The target was an HTH cro/C1-type domain-containing protein from Bacillota.

Target sequence: MYIGDIIKAFREEHQLSQETFAAKAGLTVSEINTLEQNFQDGSSTPVPVAIRQIKGIAQAMEQPMPVIMSQIPSNQQVVVNVVAESDQPHAK

Starting binder sequence: SEEAKEIIEELLSKLEMYLDLIEKLIKIKKKEGKEEDVEDFEDLKEDIQEIYDYYKEEFKENEDDDEKIEEIARELRRLFFIMLRRLRIVLRRQ

The predicted pose of the binder on its target:
């Protein structure tokens, strides 16, 4: 079950739009929509998910970050790379 | 399951060591006036602390449940290496 499936299941259970969930997570609607596609365009490779996105998703779901992070399957990449230093403090 | 418990104990001990290291690095960076470098260490410290606290409690509550202990060991090991990779990236930018 990919992170996009986890998000969609939560949204449907709580009757939340992608827009409302994105706002709760501090993420863009585009980011949520991309994650919910599960796969990169035309491929069998799961969409990678960043640490920042995992923390936002955990916040929106009111779950501890370790709980959400541990549910992400091993074949879905967790991205730990950061943006350039001048951009990184503002992206948090 | 005794091997899994030893793995959990070792990983929790290593997380404590990383928390201590990061705290010292934060103090050094603040003393040097390099506060722009501190935010990444503080973010990492918060995430490691949350993982440590969560799995320490899960281990304590489930120590008699062999299946849960095996699950905890796998989850903690995976999260440990993700945090170690983050630490390496933050250190390299220094």
């Amino acid at each position: 079950m990919y992170i996009g499936d986890i998000i969609k299941a939560f949204r449907e259970e709580h009757q939340l739009s992608q827009e409302t969930f994105a706002a709760k997570a501090g993420l863009t609607v585009s980011e949520i929509n991309t994650l919910e596609q599960n796969f990169q365009d035309g491929s069998s490779t799961p969409v990678p998910v960043a640490i920042r996105q995992i923390k936002g998703i955990a916040q929106a779901m009111e779950q501890p970050m370790p709980v959400i992070m541990s549910q992400i399957p091993s074949n879905q990449q967790v991205v730990v790379n950061v943006v350039a230093e001048s951009d990184q403090p503002h992206a948090k | 399951s005794e091997e899994a418990k030893e793995i959990i104990e070792e990983l929790l001990s290593k997380l404590e060591m990383y928390l201590d290291l990061i705290e010292k690095l934060i103090k050094i960076k603040k003393k040097e006036g390099k506060e722009e470098d501190v935010e990444d260490f503080e973010d990492l410290k918060e995430d490691i602390q949350e993982i440590y606290d969560y799995y320490k409690e899960e281990f304590k509550e489930n120590e008699d449940d062999d299946e849960k202990i095996e699950e905890i060991a796998r989850e903690l090991r995976r999260l440990f290496f993700i945090m170690l990779r983050r630490l390496r990236i933050v250190l390299r930018r220094q």

All structures and effects on binding were predicted by computation, and none was measured experimentally.

The first design made the substitutions Leu79→Asn + Arg86→Asn in binder helix 3. Leu79 had rested against target Pro66 and Met69, and Arg86 against target Ile51 and Val80. Predicted affinity rose, and this design became the running best. Asn79 kept the leucine's neighbours and added a hydrogen bond to the Pro66 backbone, while Asn86 bonded to the backbone of target Val78 and Val80. Short amides probably suited these exposed peptide groups, although their separate contributions were unresolved.

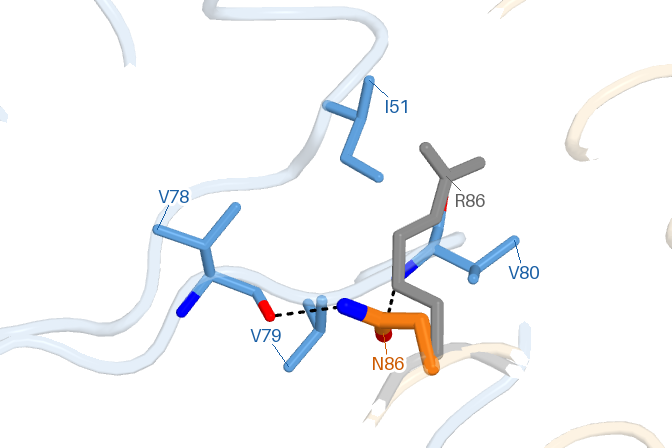
Arg86→Asn beside target Ile51, Val78, Val79 and Val80, with the old binder laid onto the new pose (old side chain gray, new orange, target blue). In every panel, a dashed line is a polar contact in that particular model; the text goes by what most predictions agree on, which may be fewer bonds.

Glu46→Gln + Glu75→Asn replaced a helix 2 residue that formed a salt bridge with target Lys55 and a helix 3 residue that lay against target Ser70. The pair was predicted to be harmful and was dropped. Gln46 only grazed Lys55, whereas Asn75 maintained the Ser70 contact. The lost charge pairing was a plausible cause.

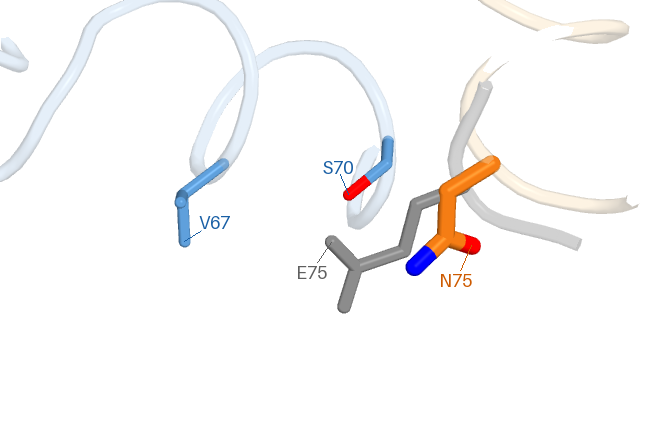
Glu75→Asn with target Val67 and Ser70.

In Glu50→Asn + Arg78→Tyr, the original helix 2 glutamate touched target Met65. The helix 3 arginine met target Ser70 and Ser74 and hydrogen-bonded to the backbone of Ile72 and Pro73. The modelled interface deteriorated sharply. Asn50 still reached Met65 and Tyr78 bonded to the same loop, although binder Arg85 lost its hydrogen bond to target Gln77. These contacts did not readily explain so large a decline.

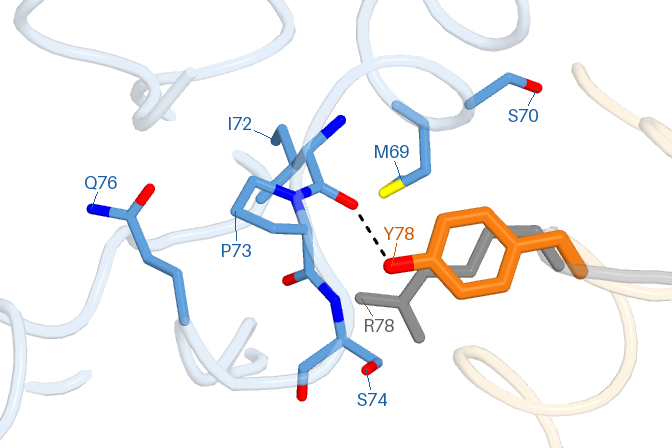
Arg78→Tyr among target Met69, Ser70, Ile72, Pro73 and Ser74.

Arg78→Asn + Ile82→Thr changed that loop-binding arginine along with a helix 3 isoleucine nestled against target Met69 and Val78. The result was a much poorer predicted binder. Asn78 appeared too short to bond to the loop, and Thr82 offered the same hydrophobic neighbours a smaller, more polar surface. The bond from binder Arg85 to target Gln77 was also absent.

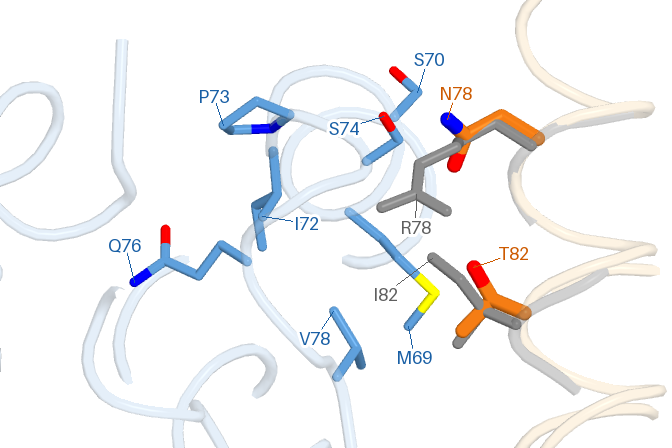
Arg78→Asn + Ile82→Thr near target Met69, Ile72, Pro73 and Val78.

Asn79→Leu + Asn86→Glu exchanged the asparagines bonded to the backbone of target Pro66, Val78 and Val80. Predicted affinity fell steeply. Leu79 touched only Met69 and Glu86 only Val80, and their backbone hydrogen bonds were gone. Neither side chain can donate to a carbonyl as asparagine does, which probably contributed.

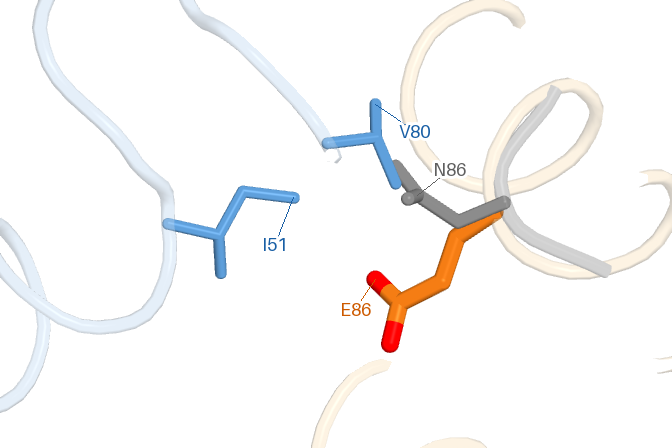
Asn86→Glu beside target Ile51 and Val80, with the old binder laid onto the new pose.

Tyr54→Glu + Ile89→Asp altered a helix 2 ring that covered target Pro64, Pro66 and Val67, and a helix 3 residue that brushed target Glu85. The combination was predicted to weaken binding greatly. Glu54 no longer reached Val67, and Asp89 had no persistent partner. A carboxylate was probably a poor cover for the nonpolar, proline-rich patch.

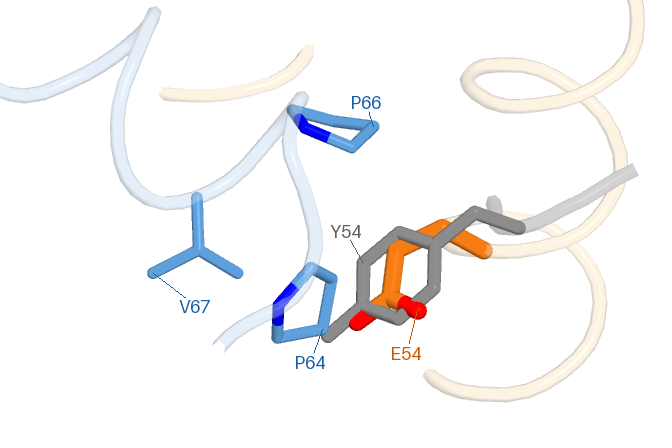
Tyr54→Glu facing target Pro64, Pro66 and Val67.

Glu46→His + Asn79→His replaced the salt-bridge partner of target Lys55 and the amide bonded to target Pro66. This design was a far poorer predicted binder. Its placement on the target was too uncertain for contacts to be assigned, so the cause remained open.

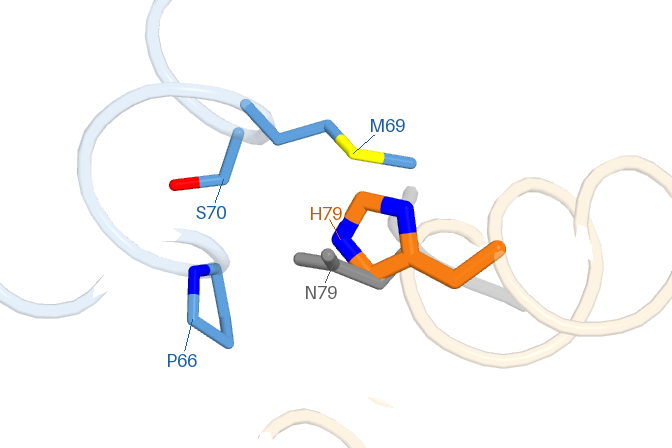
Asn79→His with target Pro66, Met69 and Ser70.

Asn79→Gln + Met83→Val lengthened the amide beside target Pro66 and shortened a helix 3 side chain that reached target Ile51 and Met69. The substitutions were predicted to be very harmful. Gln79 preserved the backbone hydrogen bond, but Val83 lost steady contact with the target, and binder Ile51, Arg78 and Arg85 also shed interactions. Valine may have left a hydrophobic gap, or the longer amide may have disturbed the fit.

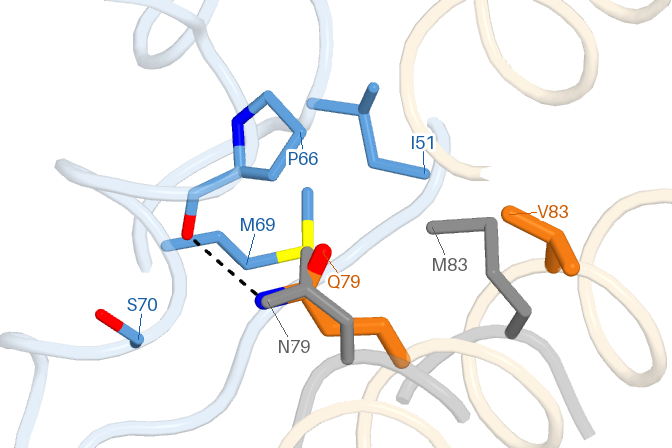
Asn79→Gln + Met83→Val near target Ile51, Pro66, Met69 and Ser70.

Ile51→Met + Asn79→Tyr involved binder residues on helices 2 and 3 that both touched target Pro66. The modelled interface deteriorated severely, and no reliable binding arrangement emerged. Crowding by the tyrosine was conceivable, but there were no dependable contacts to support that explanation.

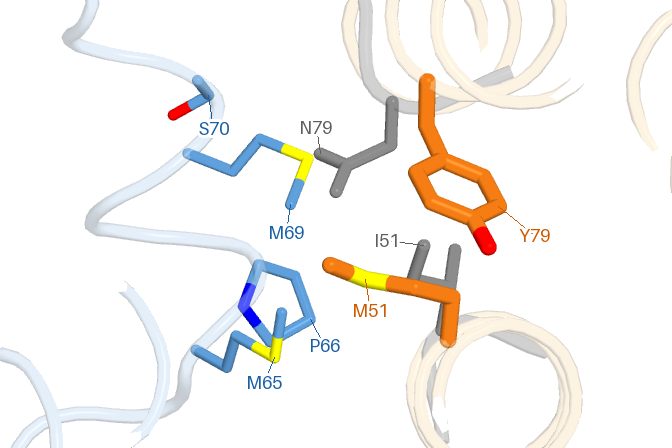
Ile51→Met + Asn79→Tyr around target Met65, Pro66, Met69 and Ser70.

In Asp40→His + Asn79→Ser, the original helix 2 aspartate skimmed target Val80, while the asparagine engaged target Pro66 and Met69. Predicted affinity dropped substantially. His40 found target Val82, but Ser79 made only glancing contacts and no backbone hydrogen bond. Serine was probably too short to take over the asparagine's role.

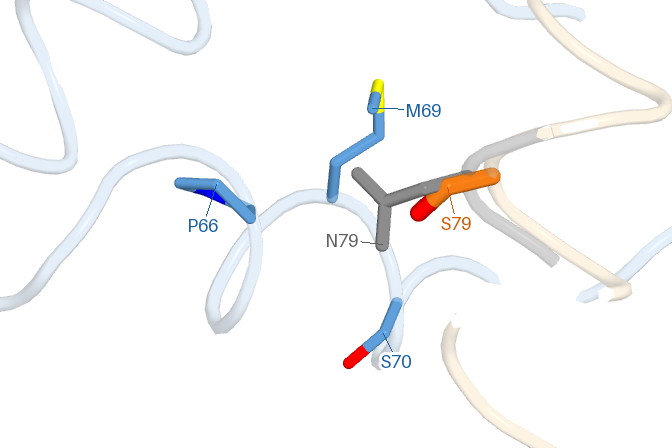
Asn79→Ser beside target Pro66, Met69 and Ser70.

Ile51→Leu + Tyr54→Trp changed neighbouring helix 2 residues, the first lying against target Pro66 and the second across Pro64, Pro66 and Val67. A large weakening of binding was predicted. Both replacements kept the same partners, so the contacts did not account for the result. The patch may have required a particular shape as well as hydrophobicity.

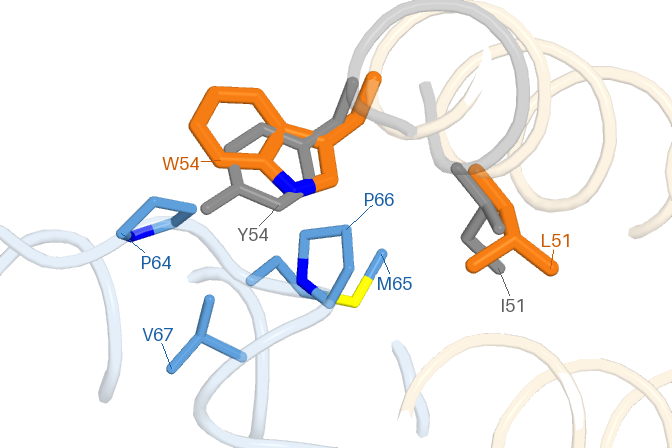
Ile51→Leu + Tyr54→Trp against target Pro64, Met65, Pro66 and Val67.

Asp47→Tyr + Ile89→Lys replaced a helix 2 aspartate, which touched target Ile51 and paired with Lys55, and the isoleucine lightly contacting target Glu85. The pair was predicted to be harmless but brought no gain, so the running best stood. Tyr47 lay against target Ile51, Met65 and Met69, while Lys89 merely approached Gln77 and Val79. The added nonpolar contact may have offset the loss of the salt bridge and of binder Met83's contact with target Ile51.

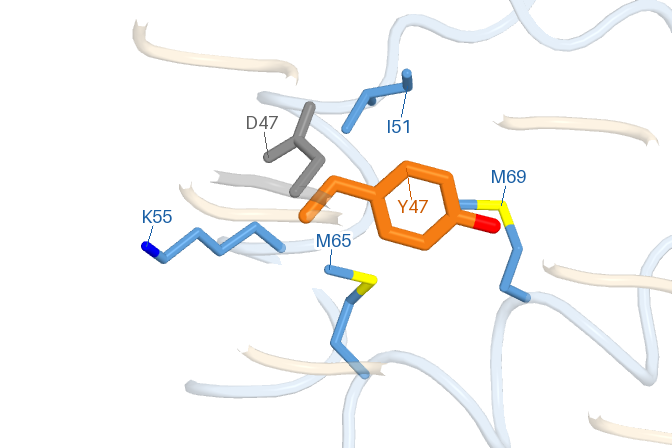
Asp47→Tyr among target Ile51, Lys55, Met65 and Met69.

Leu44→Tyr + Val90→Ile concerned residues near target Val80, which the helix 2 leucine touched firmly and the helix 3 valine only faintly. Predicted affinity was essentially unchanged, and neither substitution was kept. Tyr44 lost steady contact as Ile90 settled against Val80, suggesting that one compensated for the other. The interactions of binder Glu46 with target Lys55 and binder Arg85 with target Gln77 disappeared without an evident net penalty.

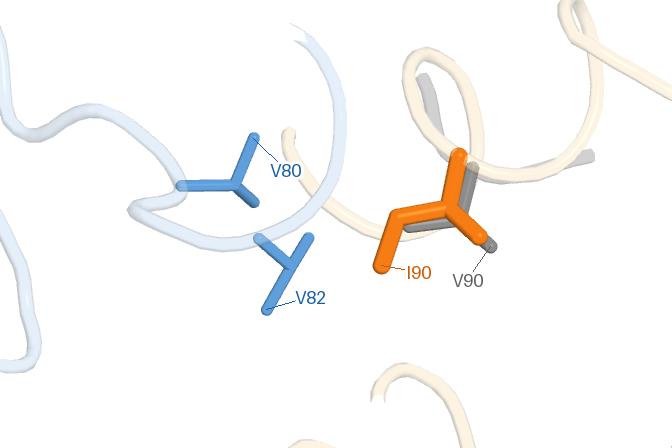
Val90→Ile next to target Val80 and Val82.

Tyr54→Leu + Ile82→Val reduced the binder side chains covering target Pro64, Pro66 and Val67, and target Met69 and Val78, respectively. The design was a markedly poorer predicted binder. Val82 kept its partners and also reached target Ile51, but Leu54 touched only Pro66. Reduced coverage of that patch was a likely contributor, alongside losses that included binder Asn86's bond to target Val78.

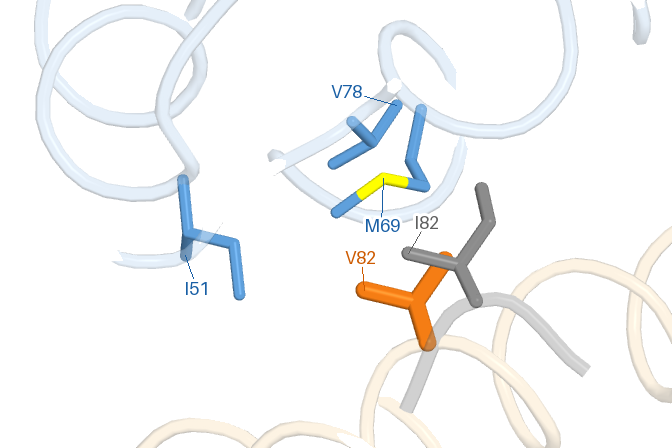
Ile82→Val with target Ile51, Met69 and Val78.

Arg78→Asn + Ile82→Lys replaced the arginine bonded to target Ile72 and Pro73 and the isoleucine against target Met69 and Val78. Predicted affinity fell, though less than when Asn78 had been paired with Thr82. The binder shifted, Asn78 lost stable contact, and Lys82 bonded to the backbone of target Met69, Ser70 and Ile72. Its long, positive side chain may have partly stood in for the arginine, but binder Asn86 lost its bond to target Val78.

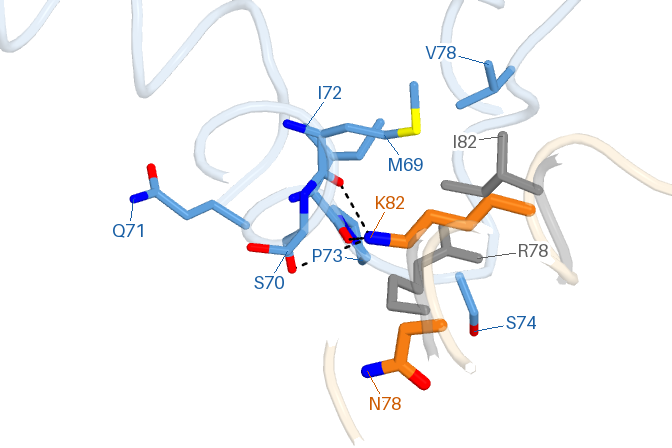
Arg78→Asn + Ile82→Lys near target Met69, Ser70, Ile72, Pro73 and Val78.

Asp47→Ala + Ile51→Phe removed a salt bridge to target Lys55 and enlarged a binder residue beside target Pro66. The modelled interface became much worse. Ala47 made only marginal contact with target Ile51 and Met65. Phe51 still met Pro66, but binder Asn79 lost both its hydrogen bond and its packing there, suggesting that the ring interfered with the asparagine's position.

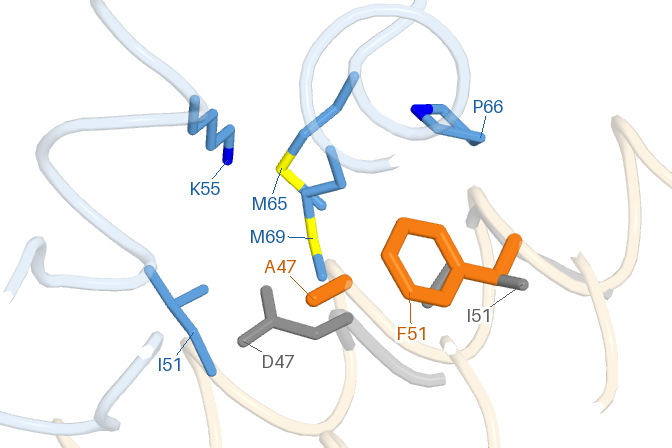
Asp47→Ala + Ile51→Phe among target Ile51, Lys55, Met65, Pro66 and Met69.

Asp47→Ala + Glu50→Ile removed the same salt bridge and replaced the glutamate lying against target Met65. The pair was predicted to strengthen binding and was adopted into the running best. Ala47 again made little contact, while Ile50 covered both Met65 and Pro66, and binder Ile51 gained contact with Met65. Isoleucine probably matched this nonpolar surface better than glutamate had. The result also implicated Phe51, rather than Ala47 alone, in the preceding decline.

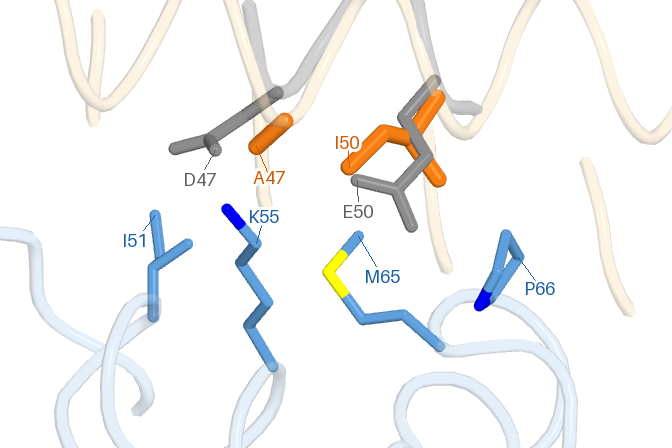
Asp47→Ala + Glu50→Ile near target Ile51, Lys55, Met65 and Pro66.

This design, carrying Asp47→Ala + Glu50→Ile + Leu79→Asn + Arg86→Asn, was the best overall. It was a far better predicted binder than the starting design, and its interface was modelled with confidence.

Final binder sequence: SEEAKEIIEELLSKLEMYLDLIEKLIKIKKKEGKEEDVEDFEDLKEAIQIIYDYYKEEFKENEDDDEKIEEIARELRRNFFIMLRNLRIVLRRQ

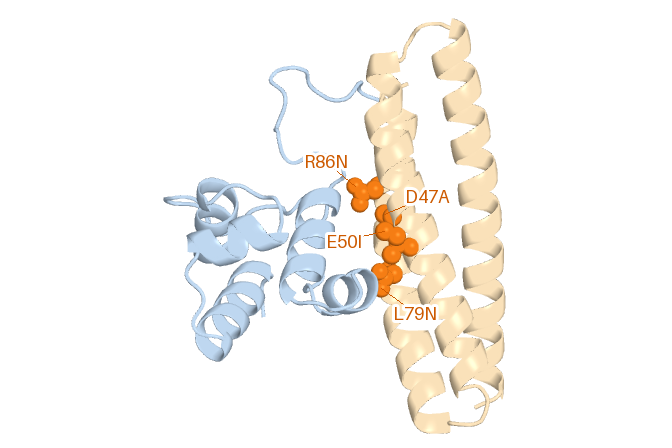
The whole final complex, with the target pale blue, the binder pale orange and the side chains differing from the start as orange spheres.

The predictions favored closely fitting nonpolar side chains combined with hydrogen bonds to the target's backbone, although paired substitutions left most individual contributions uncertain. On binder helix 2, the preferred cover for target Pro64 to Val67 was isoleucine at positions 50 and 51 and tyrosine at 54. Glu46 supplied a salt bridge to target Lys55, whereas position 47 did not need a charge. On binder helix 3, the hydrophobic Ile82 met target Met69 and Val78, and Met83 met target Ile51. The favored backbone partners were the long, positive Arg78 for target Ile72 and Pro73, and the short amides Asn79 for Pro66 and Asn86 for Val78 and Val80.

The predictions argued against replacing binder Arg78 or Asn79, shortening Ile82 or Met83, placing an acid at 54 or 86, and reshaping Ile51 or Tyr54 even with other hydrophobic residues. Binder positions 44, 47, 89 and 90 appeared more tolerant of change.